# Shaping an antibody against a DUF1428 protein

Our target was a DUF1428 domain-containing protein from Bacillales, and the sequence we used may be just one domain of it. The site was a helical stretch near its C-terminus, rich in charged and polar side chains, together with the loop that followed.

Here is the target sequence: MYLEIYLYPVLEENKEQFLKINREAERIYKEYGAIESKTFTAASIQPEYGCSGMVSAVELHESEILMLEINRYHNKDHHSQVLEKVDNDEQIEKLYNQMTKVIDVSRTVRGEFK

And here is the starting binder, an antibody Fv: VH: EVQLVESGGGLIQPGGSLRLSCAASGFTLSNYPMSWVRQAPGKGLEWVSVIRSSGSTKYADSVKGRFTISRDNSKNTLYLQMSSLRAEDTAVYYCARQLFFWLDYWGQGTMVTVSS VL: DIQMTQSPFTLSASVGDRVTITCRASQSIDVTVNWYQQKPGKAPKLLIYAAFRLHSGVPSRFSGSESGTDFTLTISSLQPEDFATYYCQQHKNGRTTFGQGTKVEIK

Co-folded model of the target and the binder:
Amino acid sequence: MYLEIYLYPVLEENKEQFLKINREAERIYKEYGAIESKTFTAASIQPEYGCSGMVSAVELHESEILMLEINRYHNKDHHSQVLEKVDNDEQIEKLYNQMTKVIDVSRTVRGEFK
Amino acid sequence: EVQLVESGGGLIQPGGSLRLSCAASGFTLSNYPMSWVRQAPGKGLEWVSVIRSSGSTKYADSVKGRFTISRDNSKNTLYLQMSSLRAEDTAVYYCARQLFFWLDYWGQGTMVTVSS
Amino acid sequence: DIQMTQSPFTLSASVGDRVTITCRASQSIDVTVNWYQQKPGKAPKLLIYAAFRLHSGVPSRFSGSESGTDFTLTISSLQPEDFATYYCQQHKNGRTTFGQGTKVEIK
């Protein structure tokens, strides 16, 4: 089991465009062998239960919501194999060019877990 | 801090060979696409080559078959092996890190002069 | 290979002027344009990414916009440190292409 997550600050007005782009990207990742690729809207990111909130880990501006993307692979080698194919896919490049206009990718937060 | 430092430039005769190096610090070089970009004296910027995180490479038509981009991940260093050099290869050569679709950090450049 | 048509090639302006530089991409829907500033003897620096986003530390007098295949860099009130050469750039299919450059000179 190998997980990769992304946290995206997204303007509320761009939510539907973001989801449209991300759903198509998820489909292509799965075609190349990703076990799972799903996107979620944040429900609770403020401090709670004696824990810090995700609001301290990501810079959110006015009118932005936080989106979570979870990608699942068998292991690190499988993750690398899928990304190599994705790296060469022209439709993925098109989608990511569109994404750079919809969100500020410089404020995206990511991590990998095993 | 992210730093890129090119070296290996110099004066070379036409038909000669030269290897440029770009030492990276402050980030893991293999996690980013890395490009060489050149600039002939008094001219604009010309992209030369990229090596992607996967290790796949692409070249400008003007250098394909003559130049080879590579990296040594253990030394965090990017290379450009140039052969069959021509006068039109005379330029300052920059290495640059790619973030998504733009080049966010550049080295200072190293000068290559191809002259008889 | 995709070509970027940048205009003007040279622009003479005074401190305080509003300056506009245009870059035309050969294809519109799937590209964006980034902008770089280069001073003599120095490496280029990223100025604007993703058509309109300012790179860290870039003054707010710089802005970018797009309309179809036309991309514009605007300096709202030119300062002495802004006399430089400006390049637009796109990325497609693993390849990077630069415009020819626009030299902004003191009038």
């Amino acid at each position: 089991m190998y997980l990769e997550i992304y946290l995206y600050p997204v303007l509320e007005e761009n939510k539907e465009q973001f989801l449209k782009i991300n759903r198509e990207a998820e489909r292509i990742y799965k075609e190349y062998g990703a076990i799972e690729s799903k996107t979620f809207t944040a429900a609770s990111i403020q401090p709670e239960y004696g824990c810090s909130g995700m609001v301290s880990a990501v810079e959110l501006h006015e009118s932005e919501i936080l989106m979570l993307e979870i990608n699942r692979y068998h292991n690190k080698d499988h993750h690398s194999q899928v990304l190599e194919k994705v790296d060469n896919d022209e439709q993925i490049e098109k989608l990511y060019n569109q994404m750079t206009k919809v969100i500020d990718v410089s404020r995206t937060v990511r991590g990998e877990f095993k | 801090e992210v730093q890129l430092v090119e070296s290996g430039g110099g004066l070379i005769q036409p038909g000669g060979s030269l290897r440029l190096s770009c030492a990276a610090s402050g980030f893991t070089l293999s996690n980013y696409p890395m490009s060489w970009v050149r600039q002939a004296p008094g001219k604009g910027l010309e992209w030369v080559s990229v090596i992607r995180s996967s290790g796949s490479t692409k070249y400008a038509d003007s250098v394909k078959g003559r130049f080879t981009i590579s990296r040594d991940n253990s030394k965090n260093t990017l290379y450009l092996q140039m052969s069959s050099l021509r006068a039109e290869d005379t330029a300052v050569y920059y290495c640059a890190r790619q973030l998504f679709f733009w080049l966010d950090y550049w080295g200072q450049g190293t000068m290559v002069t191809v002259s008889s | 290979d995709i070509q970027m048509t940048q205009s003007p090639f040279t622009l003479s302006a005074s401190v305080g002027d509003r300056v506009t530089i245009t870059c035309r991409a050969s294809q519109s829907i799937d590209v964006t344009v980034n902008w770089y500033q280069q001073k003599p003897g120095k490496a280029p620096k990223l100025l604007i990414y993703a058509a309109f986003r300012l790179h860290s530390g870039v003054p707010s007098r710089f802005s970018g916009s797009e309309s179809g295949t036309d991309f514009t860099l605007t300096i709202s009130s030119l300062q002495p440190e802004d006399f430089a050469t400006y390049y637009c750039q796109q990325h497609k299919n693993g390849r990077t292409t630069f415009g020819q450059g626009t030299k902004v000179e003191i009038k």

Residues are numbered sequentially along each chain, not by an antibody scheme. Nothing here was measured in a lab: every structure and every outcome came from computer prediction.

Let me walk you along the starting interface. Heavy-chain CDR-H2 met the target's E84, D87 and N88, while the aromatic residues of CDR-H3 lay against E93, Y96, N97, T100 and V105. The light chain reached from the target's E90 to S106, including salt bridges to K94 and K101. In each round, a script mutated the running best, and the variant was compared with it.

## Round 1: heavy-chain S54N

Heavy-chain S54N was predicted to be harmless. This CDR-H2 serine had rested against the target's E84 and hydrogen-bonded to D87, and asparagine only grazed them. Elsewhere, light-chain D30 picked up the target's Q98, and light-chain F52 settled against K101. Either those gains compensated or the serine's bond was worth little. The running best stayed as it was.

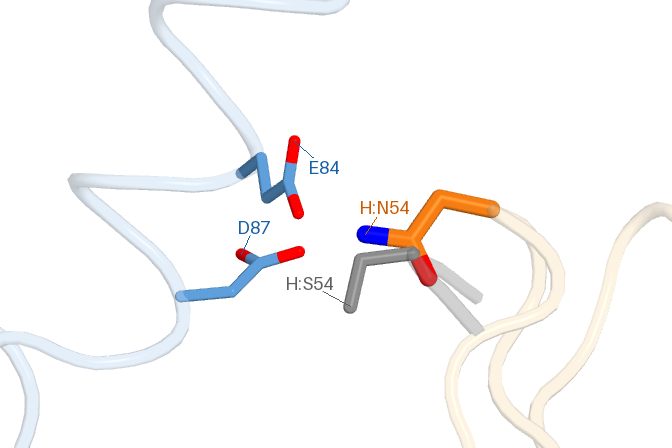
Heavy-chain S54N near the target's E84 and D87, with the old side chain gray, the new one orange and target residues blue. These views use one predicted model apiece and draw its polar contacts as dashes; only those that persist from model to model count as bonds in the text.

## Round 2: light-chain R53Y

Computed binding went down with light-chain R53Y. Look at what this CDR-L2 arginine had been doing: it hydrogen-bonded to the backbone of the target's T100, K101 and I103, right where the helix ended. Helix ends expose carbonyl oxygens, and arginine's positive, donor-rich tip suits them well. Tyrosine kept the packing against the target's D104 but lost those bonds, which probably explains the drop. It was not kept.

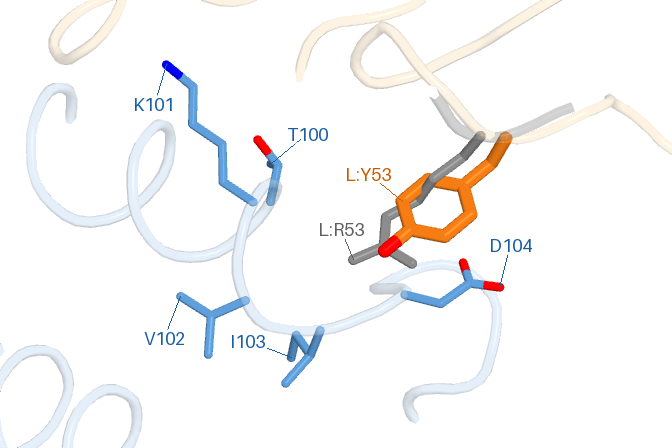
Light-chain R53Y beside the target's T100, K101, V102, I103 and D104.

## Round 3: light-chain T32K and G94T

Together, light-chain T32K and G94T were predicted to bind far worse, and both were dropped. Light-chain T32, in CDR-L1, had sat just within reach of the target's N97, T100 and K101. Light-chain G94, in CDR-L3, had made a backbone hydrogen bond to the target's E93.

The variant could not be placed reliably, so we had no new contacts to read. Lysine may have been too long, or repelled by the target's K101, and threonine may have disturbed a turn that needed glycine's flexibility. This round could not separate the two.

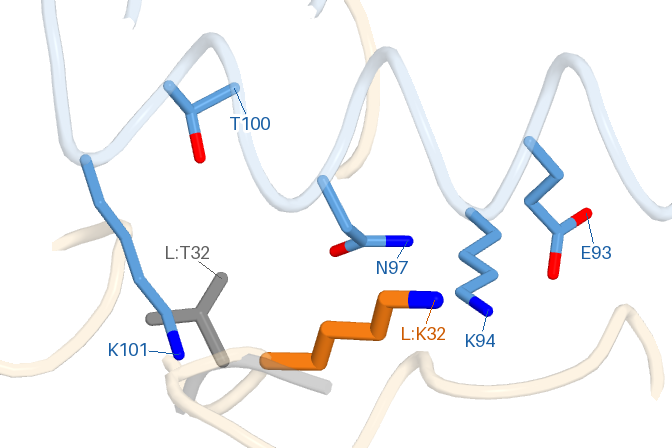
Light-chain T32K, with the variant laid onto the earlier design's pose, near the target's E93, K94, N97, T100 and K101.

## Round 4: heavy-chain R52H

Heavy-chain R52H left computed binding about level. In CDR-H2, the arginine had leaned on the target's D87 and hydrogen-bonded to N88. The shorter histidine still reached D87 but gave up N88. Contacts shifted a little elsewhere too, but the bond to N88 looked dispensable. With nothing gained, the arginine stayed.

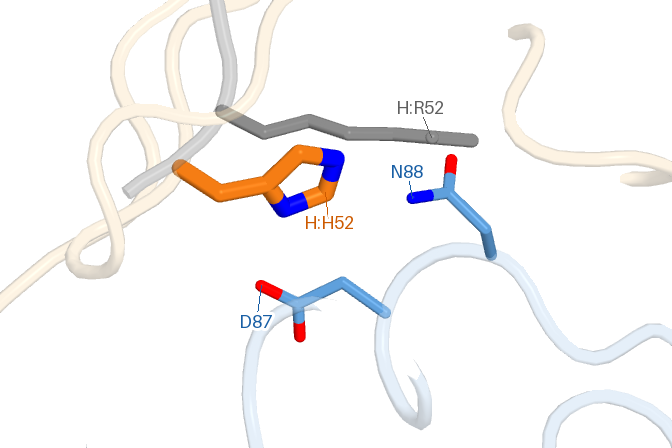
Heavy-chain R52H next to the target's D87 and N88.

## Round 5: light-chain T32L

Light-chain T32L was expected to reduce affinity. Yet leucine made more contact here, packing against the target's N97 and K101 where threonine had only brushed the helix. Meanwhile, heavy-chain F101 lost its contact with the target's T100. My reading is that a larger, greasy side chain fitted this polar spot poorly and nudged its neighbors. The threonine was retained.

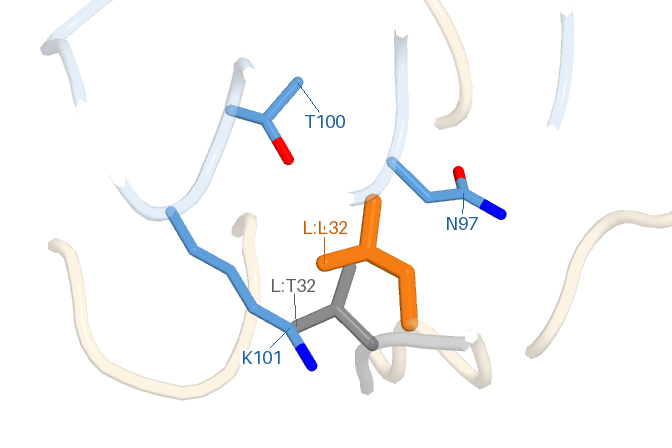
Light-chain T32L facing the target's N97, T100 and K101.

## Round 6: heavy-chain R52K and light-chain T32K

Computed binding fell steeply when heavy-chain R52K was combined with light-chain T32K. Once again there was no trustworthy pose, so we could not see what became of the arginine's contacts with the target's D87 and N88. Heavy-chain position 52 had already tolerated histidine, and both steep drops so far shared the light-chain lysine. That made T32K the likelier cause, although it was never tested alone. Neither mutation went forward.

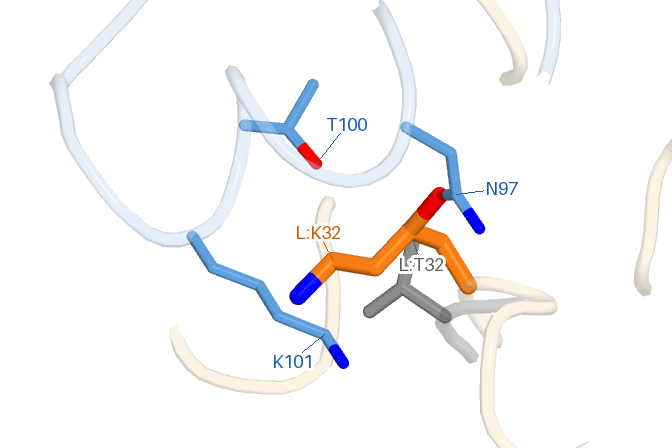
Light-chain T32K and the target's N97, T100 and K101.

## Round 7: light-chain K92Y

Light-chain K92Y was expected neither to help nor to hurt. Lysine and tyrosine alike only skimmed the target's E93 from CDR-L3, though light-chain D30 gained a hydrogen bond to the target's Q98. You might have expected the positive charge to matter near a glutamate, but the lysine had formed no salt bridge. The running best was unchanged.

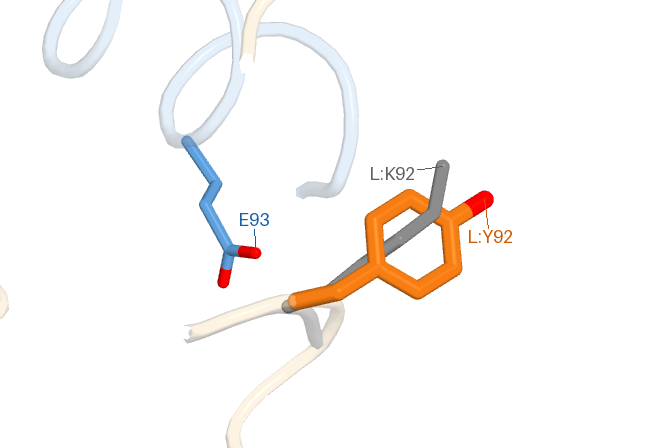
Light-chain K92Y near the target's E93.

## Round 8: heavy-chain S56T

With heavy-chain S56T, computed binding hardly moved. The CDR-H2 serine had been in faint contact with the target's D87 and N88, and threonine was in equally faint contact with E84. An extra methyl group at the rim apparently had little to act on, and it was not adopted.

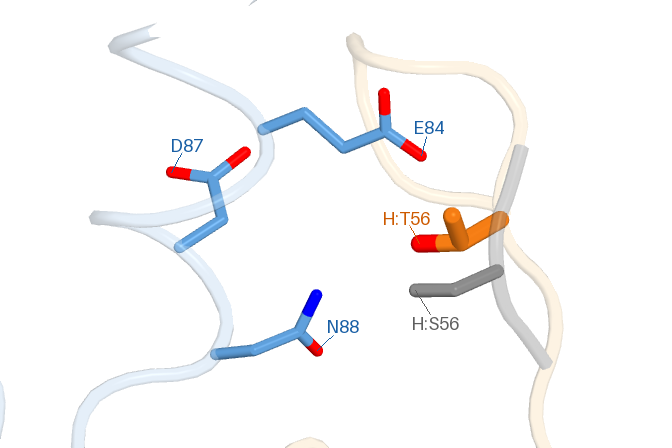
Heavy-chain S56T near the target's E84, D87 and N88.

## Round 9: light-chain R53F

Light-chain R53F was predicted to be harmful. Like tyrosine, phenylalanine lay against the target's D104, and having no side-chain donors, it lost the bonds to the backbone of T100, K101 and I103. Light-chain Y49 gained packing on the target's D104 and S106, but that did not appear to make up for them. The arginine stayed.

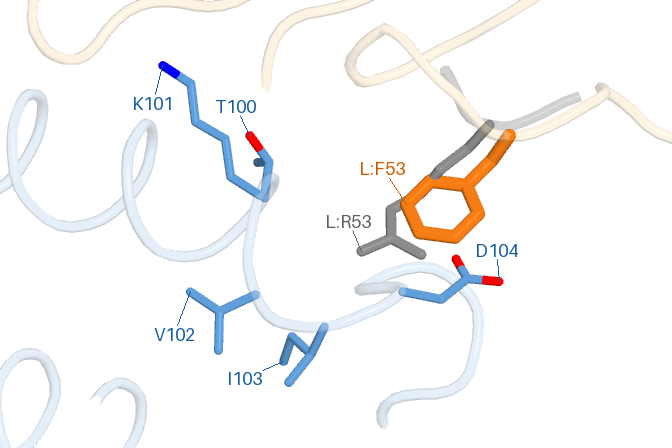
Light-chain R53F beside the target's T100, K101, V102, I103 and D104.

## Round 10: heavy-chain L99F

Computed binding went up with heavy-chain L99F. The leucine in CDR-H3 had made no consistent contact with the target, whereas phenylalanine reached V105 and S106 in the loop after the helix. Valine offers a hydrophobic surface, and the longer, flat ring plausibly covered what leucine could not. No other contacts came or went. This variant became the running best.

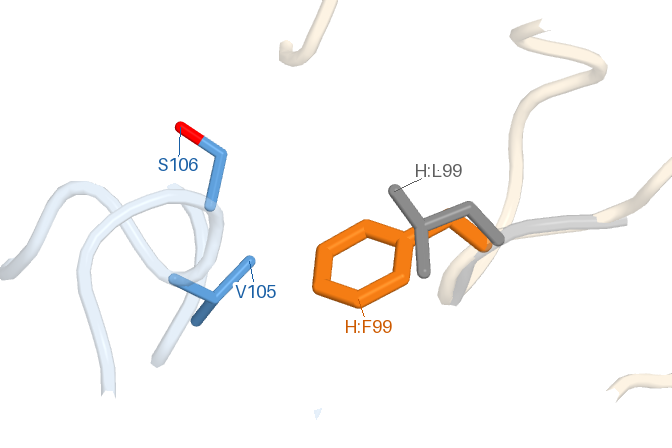
Heavy-chain L99F by the target's V105 and S106.

## Round 11: heavy-chain R52M

Heavy-chain R52M was predicted to bind about as well as the new running best. Methionine gave up the arginine's hydrogen bond to the target's N88 and only grazed D87, while the light chain added some packing on the target's Q98 and K101. As with histidine, neither the charge nor the bond seemed essential. The mutation was not kept.

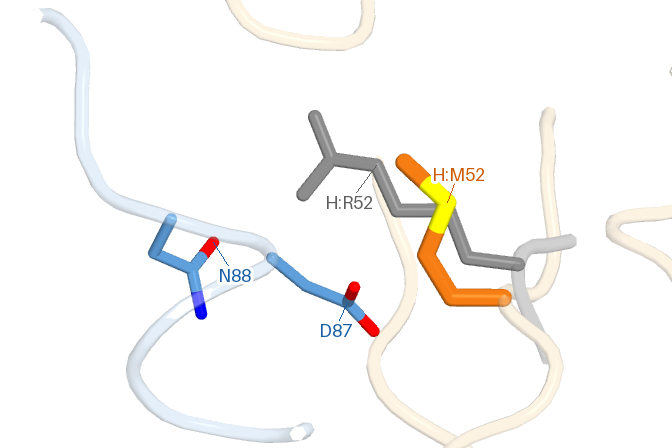
Heavy-chain R52M next to the target's D87 and N88.

## Round 12: light-chain R53F

Light-chain R53F, now alongside heavy-chain F99, was again expected to hurt. The ring retained contact with the target's D104, the bonds to the backbone of T100, K101 and I103 disappeared, and nothing else changed. This was our cleanest evidence that the arginine mattered for capping the helix end, and it remained in place.

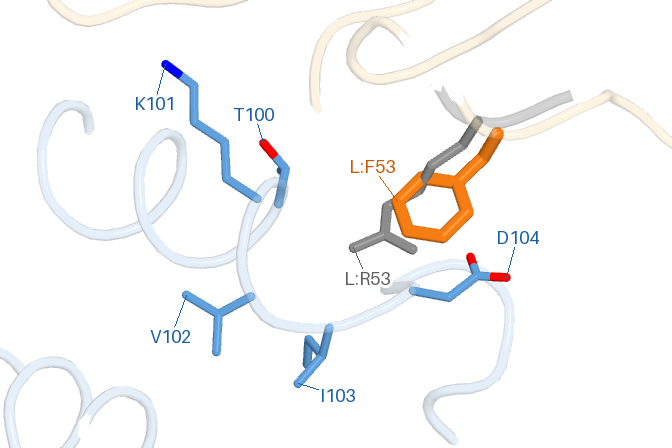
Light-chain R53F with the target's T100, K101, V102, I103 and D104.

## Round 13: light-chain H91Q

Light-chain H91Q was expected to enhance affinity. Its own contacts don't tell us why, since histidine and glutamine both made only glancing contact with the target's E93 from CDR-L3.

The changes were elsewhere. Light-chain T32 gained backbone and side-chain hydrogen bonds to the target's N97, while light-chain D30 lost its backbone bond to that residue. Heavy-chain R52 also regained packing on the target's D87. Perhaps replacing a rigid ring with a flexible amide let CDR-L1 sit better on the helix. H91Q joined L99F in the running best.

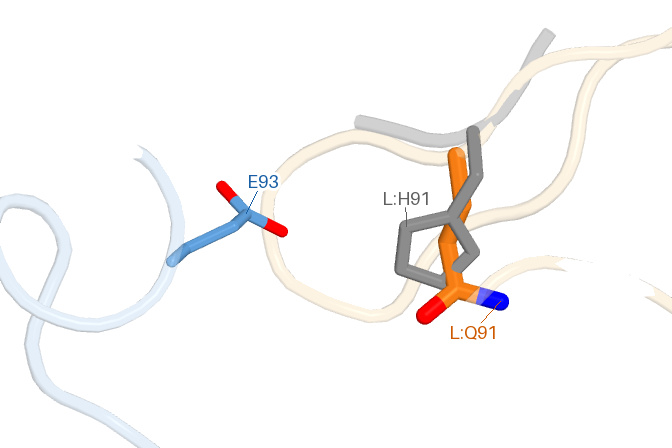
Light-chain H91Q near the target's E93.

## Round 14: heavy-chain W102M and light-chain T32N

Pairing heavy-chain W102M with light-chain T32N was predicted to be very harmful. The CDR-H3 tryptophan had covered the target's T100 and V105, and methionine managed only a light touch on V105. The asparagine, like threonine, hydrogen-bonded to the target's N97 and T100, and it added packing on K101, which light-chain E66 lost.

Losing the broad indole surface was the more visible damage. But every variant with a larger residue at light-chain position 32 had fared worse, so I can't assign the drop to either mutation alone. Both were discarded.

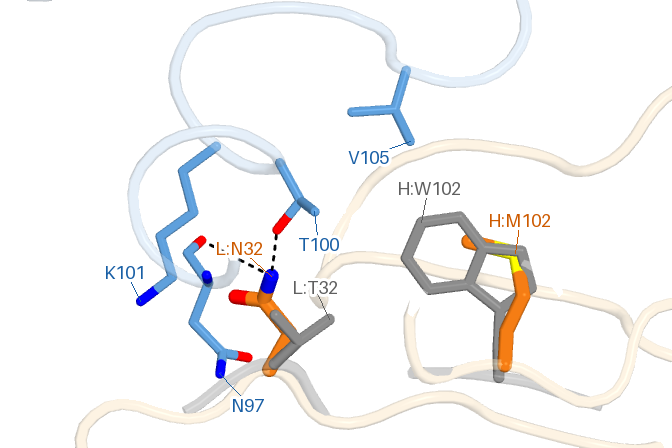
Light-chain T32N and heavy-chain W102M with the target's N97, T100, K101 and V105.

## Round 15: light-chain F52D

The variant with light-chain F52D was predicted to bind worse. This CDR-L2 phenylalanine had lightly touched the target's K101, so you might have hoped for a salt bridge. Instead, the short aspartate made no lasting contact. Light-chain T32 also lost hydrogen bonds to the target's N97 and T100, and light-chain E66 lost its packing on K101. The ring may have been supporting this whole patch, and it was retained.

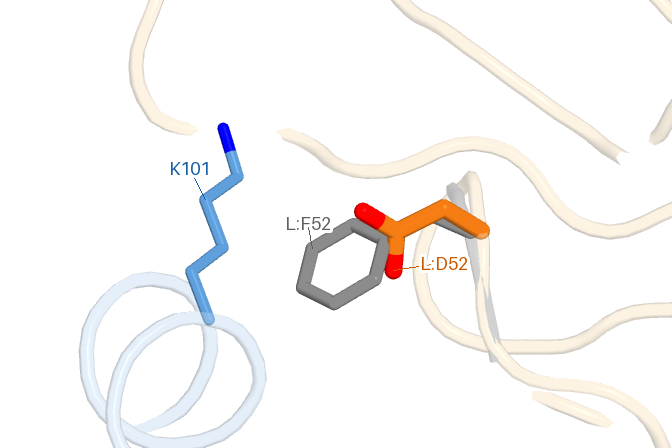
Light-chain F52D near the target's K101.

## Round 16: heavy-chain F99V and light-chain N93D

Heavy-chain F99V with light-chain N93D was expected to reduce affinity. Valine fell short of the target's V105 and S106, much as leucine had. In CDR-L3, aspartate preserved the asparagine's backbone bond to the target's E93 but put a negative charge close to both E90 and E93. Lost packing and repulsion could each have contributed, and neither mutation was carried forward.

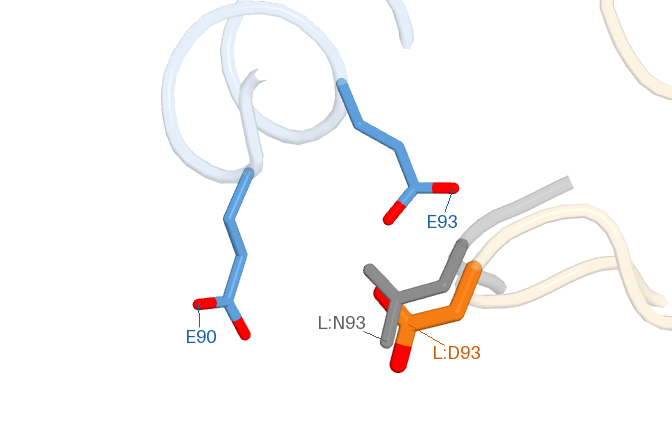
Light-chain N93D close to the target's E90 and E93.

## Round 17: heavy-chain F100S and light-chain V31I

Computed binding rose with heavy-chain F100S and light-chain V31I. The CDR-H3 phenylalanine had lain against the target's T100 and V105, and the small serine touched Y96 instead. In CDR-L1, isoleucine kept valine's backbone bond to the target's K101. Light-chain T32 gained packing on the target's T100, while heavy-chain R52 and S54 lost contacts with its E84 and D87.

Removing one ring from a crowded loop may have let the antibody settle differently, but the contacts don't fully explain the gain, and neither mutation can take the credit alone. Both entered the running best.

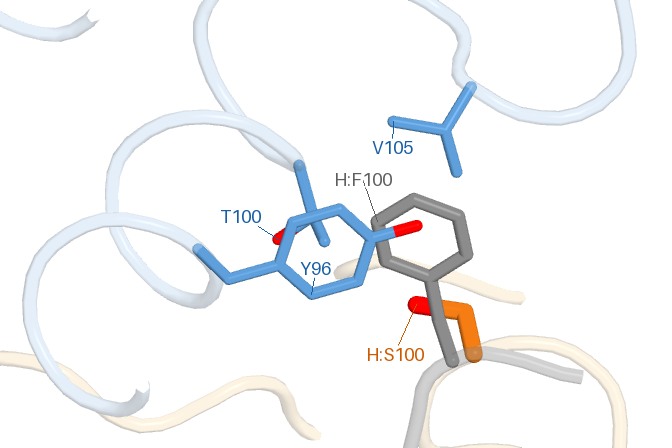
Heavy-chain F100S near the target's Y96, T100 and V105.

## The resulting design

The best design overall carried heavy-chain L99F and F100S with light-chain V31I and H91Q. It was predicted to bind far better than the start, with a confidently modelled interface.

Here is its sequence: VH: EVQLVESGGGLIQPGGSLRLSCAASGFTLSNYPMSWVRQAPGKGLEWVSVIRSSGSTKYADSVKGRFTISRDNSKNTLYLQMSSLRAEDTAVYYCARQFSFWLDYWGQGTMVTVSS VL: DIQMTQSPFTLSASVGDRVTITCRASQSIDITVNWYQQKPGKAPKLLIYAAFRLHSGVPSRFSGSESGTDFTLTISSLQPEDFATYYCQQQKNGRTTFGQGTKVEIK

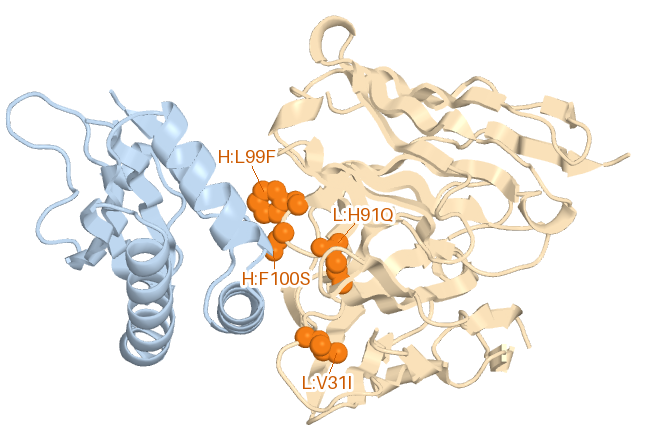
The whole final complex, with the target pale blue, the binder pale orange and side chains that differ from the start as orange spheres.

## What this target wants from a binder

So what should you take home? The predictions favored a grip on the target from E93 to S106, with aromatic cover from CDR-H3. Heavy-chain F99 reached the target's V105 and S106, where smaller aliphatic residues fell short. Heavy-chain W102 also met V105, and heavy-chain F101, never mutated, spanned the target's E93, Y96, N97 and T100. Heavy-chain position 100 could be small, at least alongside light-chain I31.

On the light chain, the predictions favored R53 as a hydrogen-bond donor to the helix end, a small polar T32 against the target's N97 and T100, and glutamine over histidine at position 91. The target's K101 was held by light-chain F52, E66 and the backbone of I31. Light-chain Y49 bonded to the target's D104 and S106, and light-chain D30 to its Q98, though neither was varied.

The predictions argued against aromatics at light-chain position 53, aspartate at light-chain 52 and larger side chains at light-chain 32. Less certainly, they also disfavored shrinking heavy-chain W102 or placing an acid beside the target's E90 and E93. The single mutations in CDR-H2 and at light-chain position 92 made little difference to computed binding.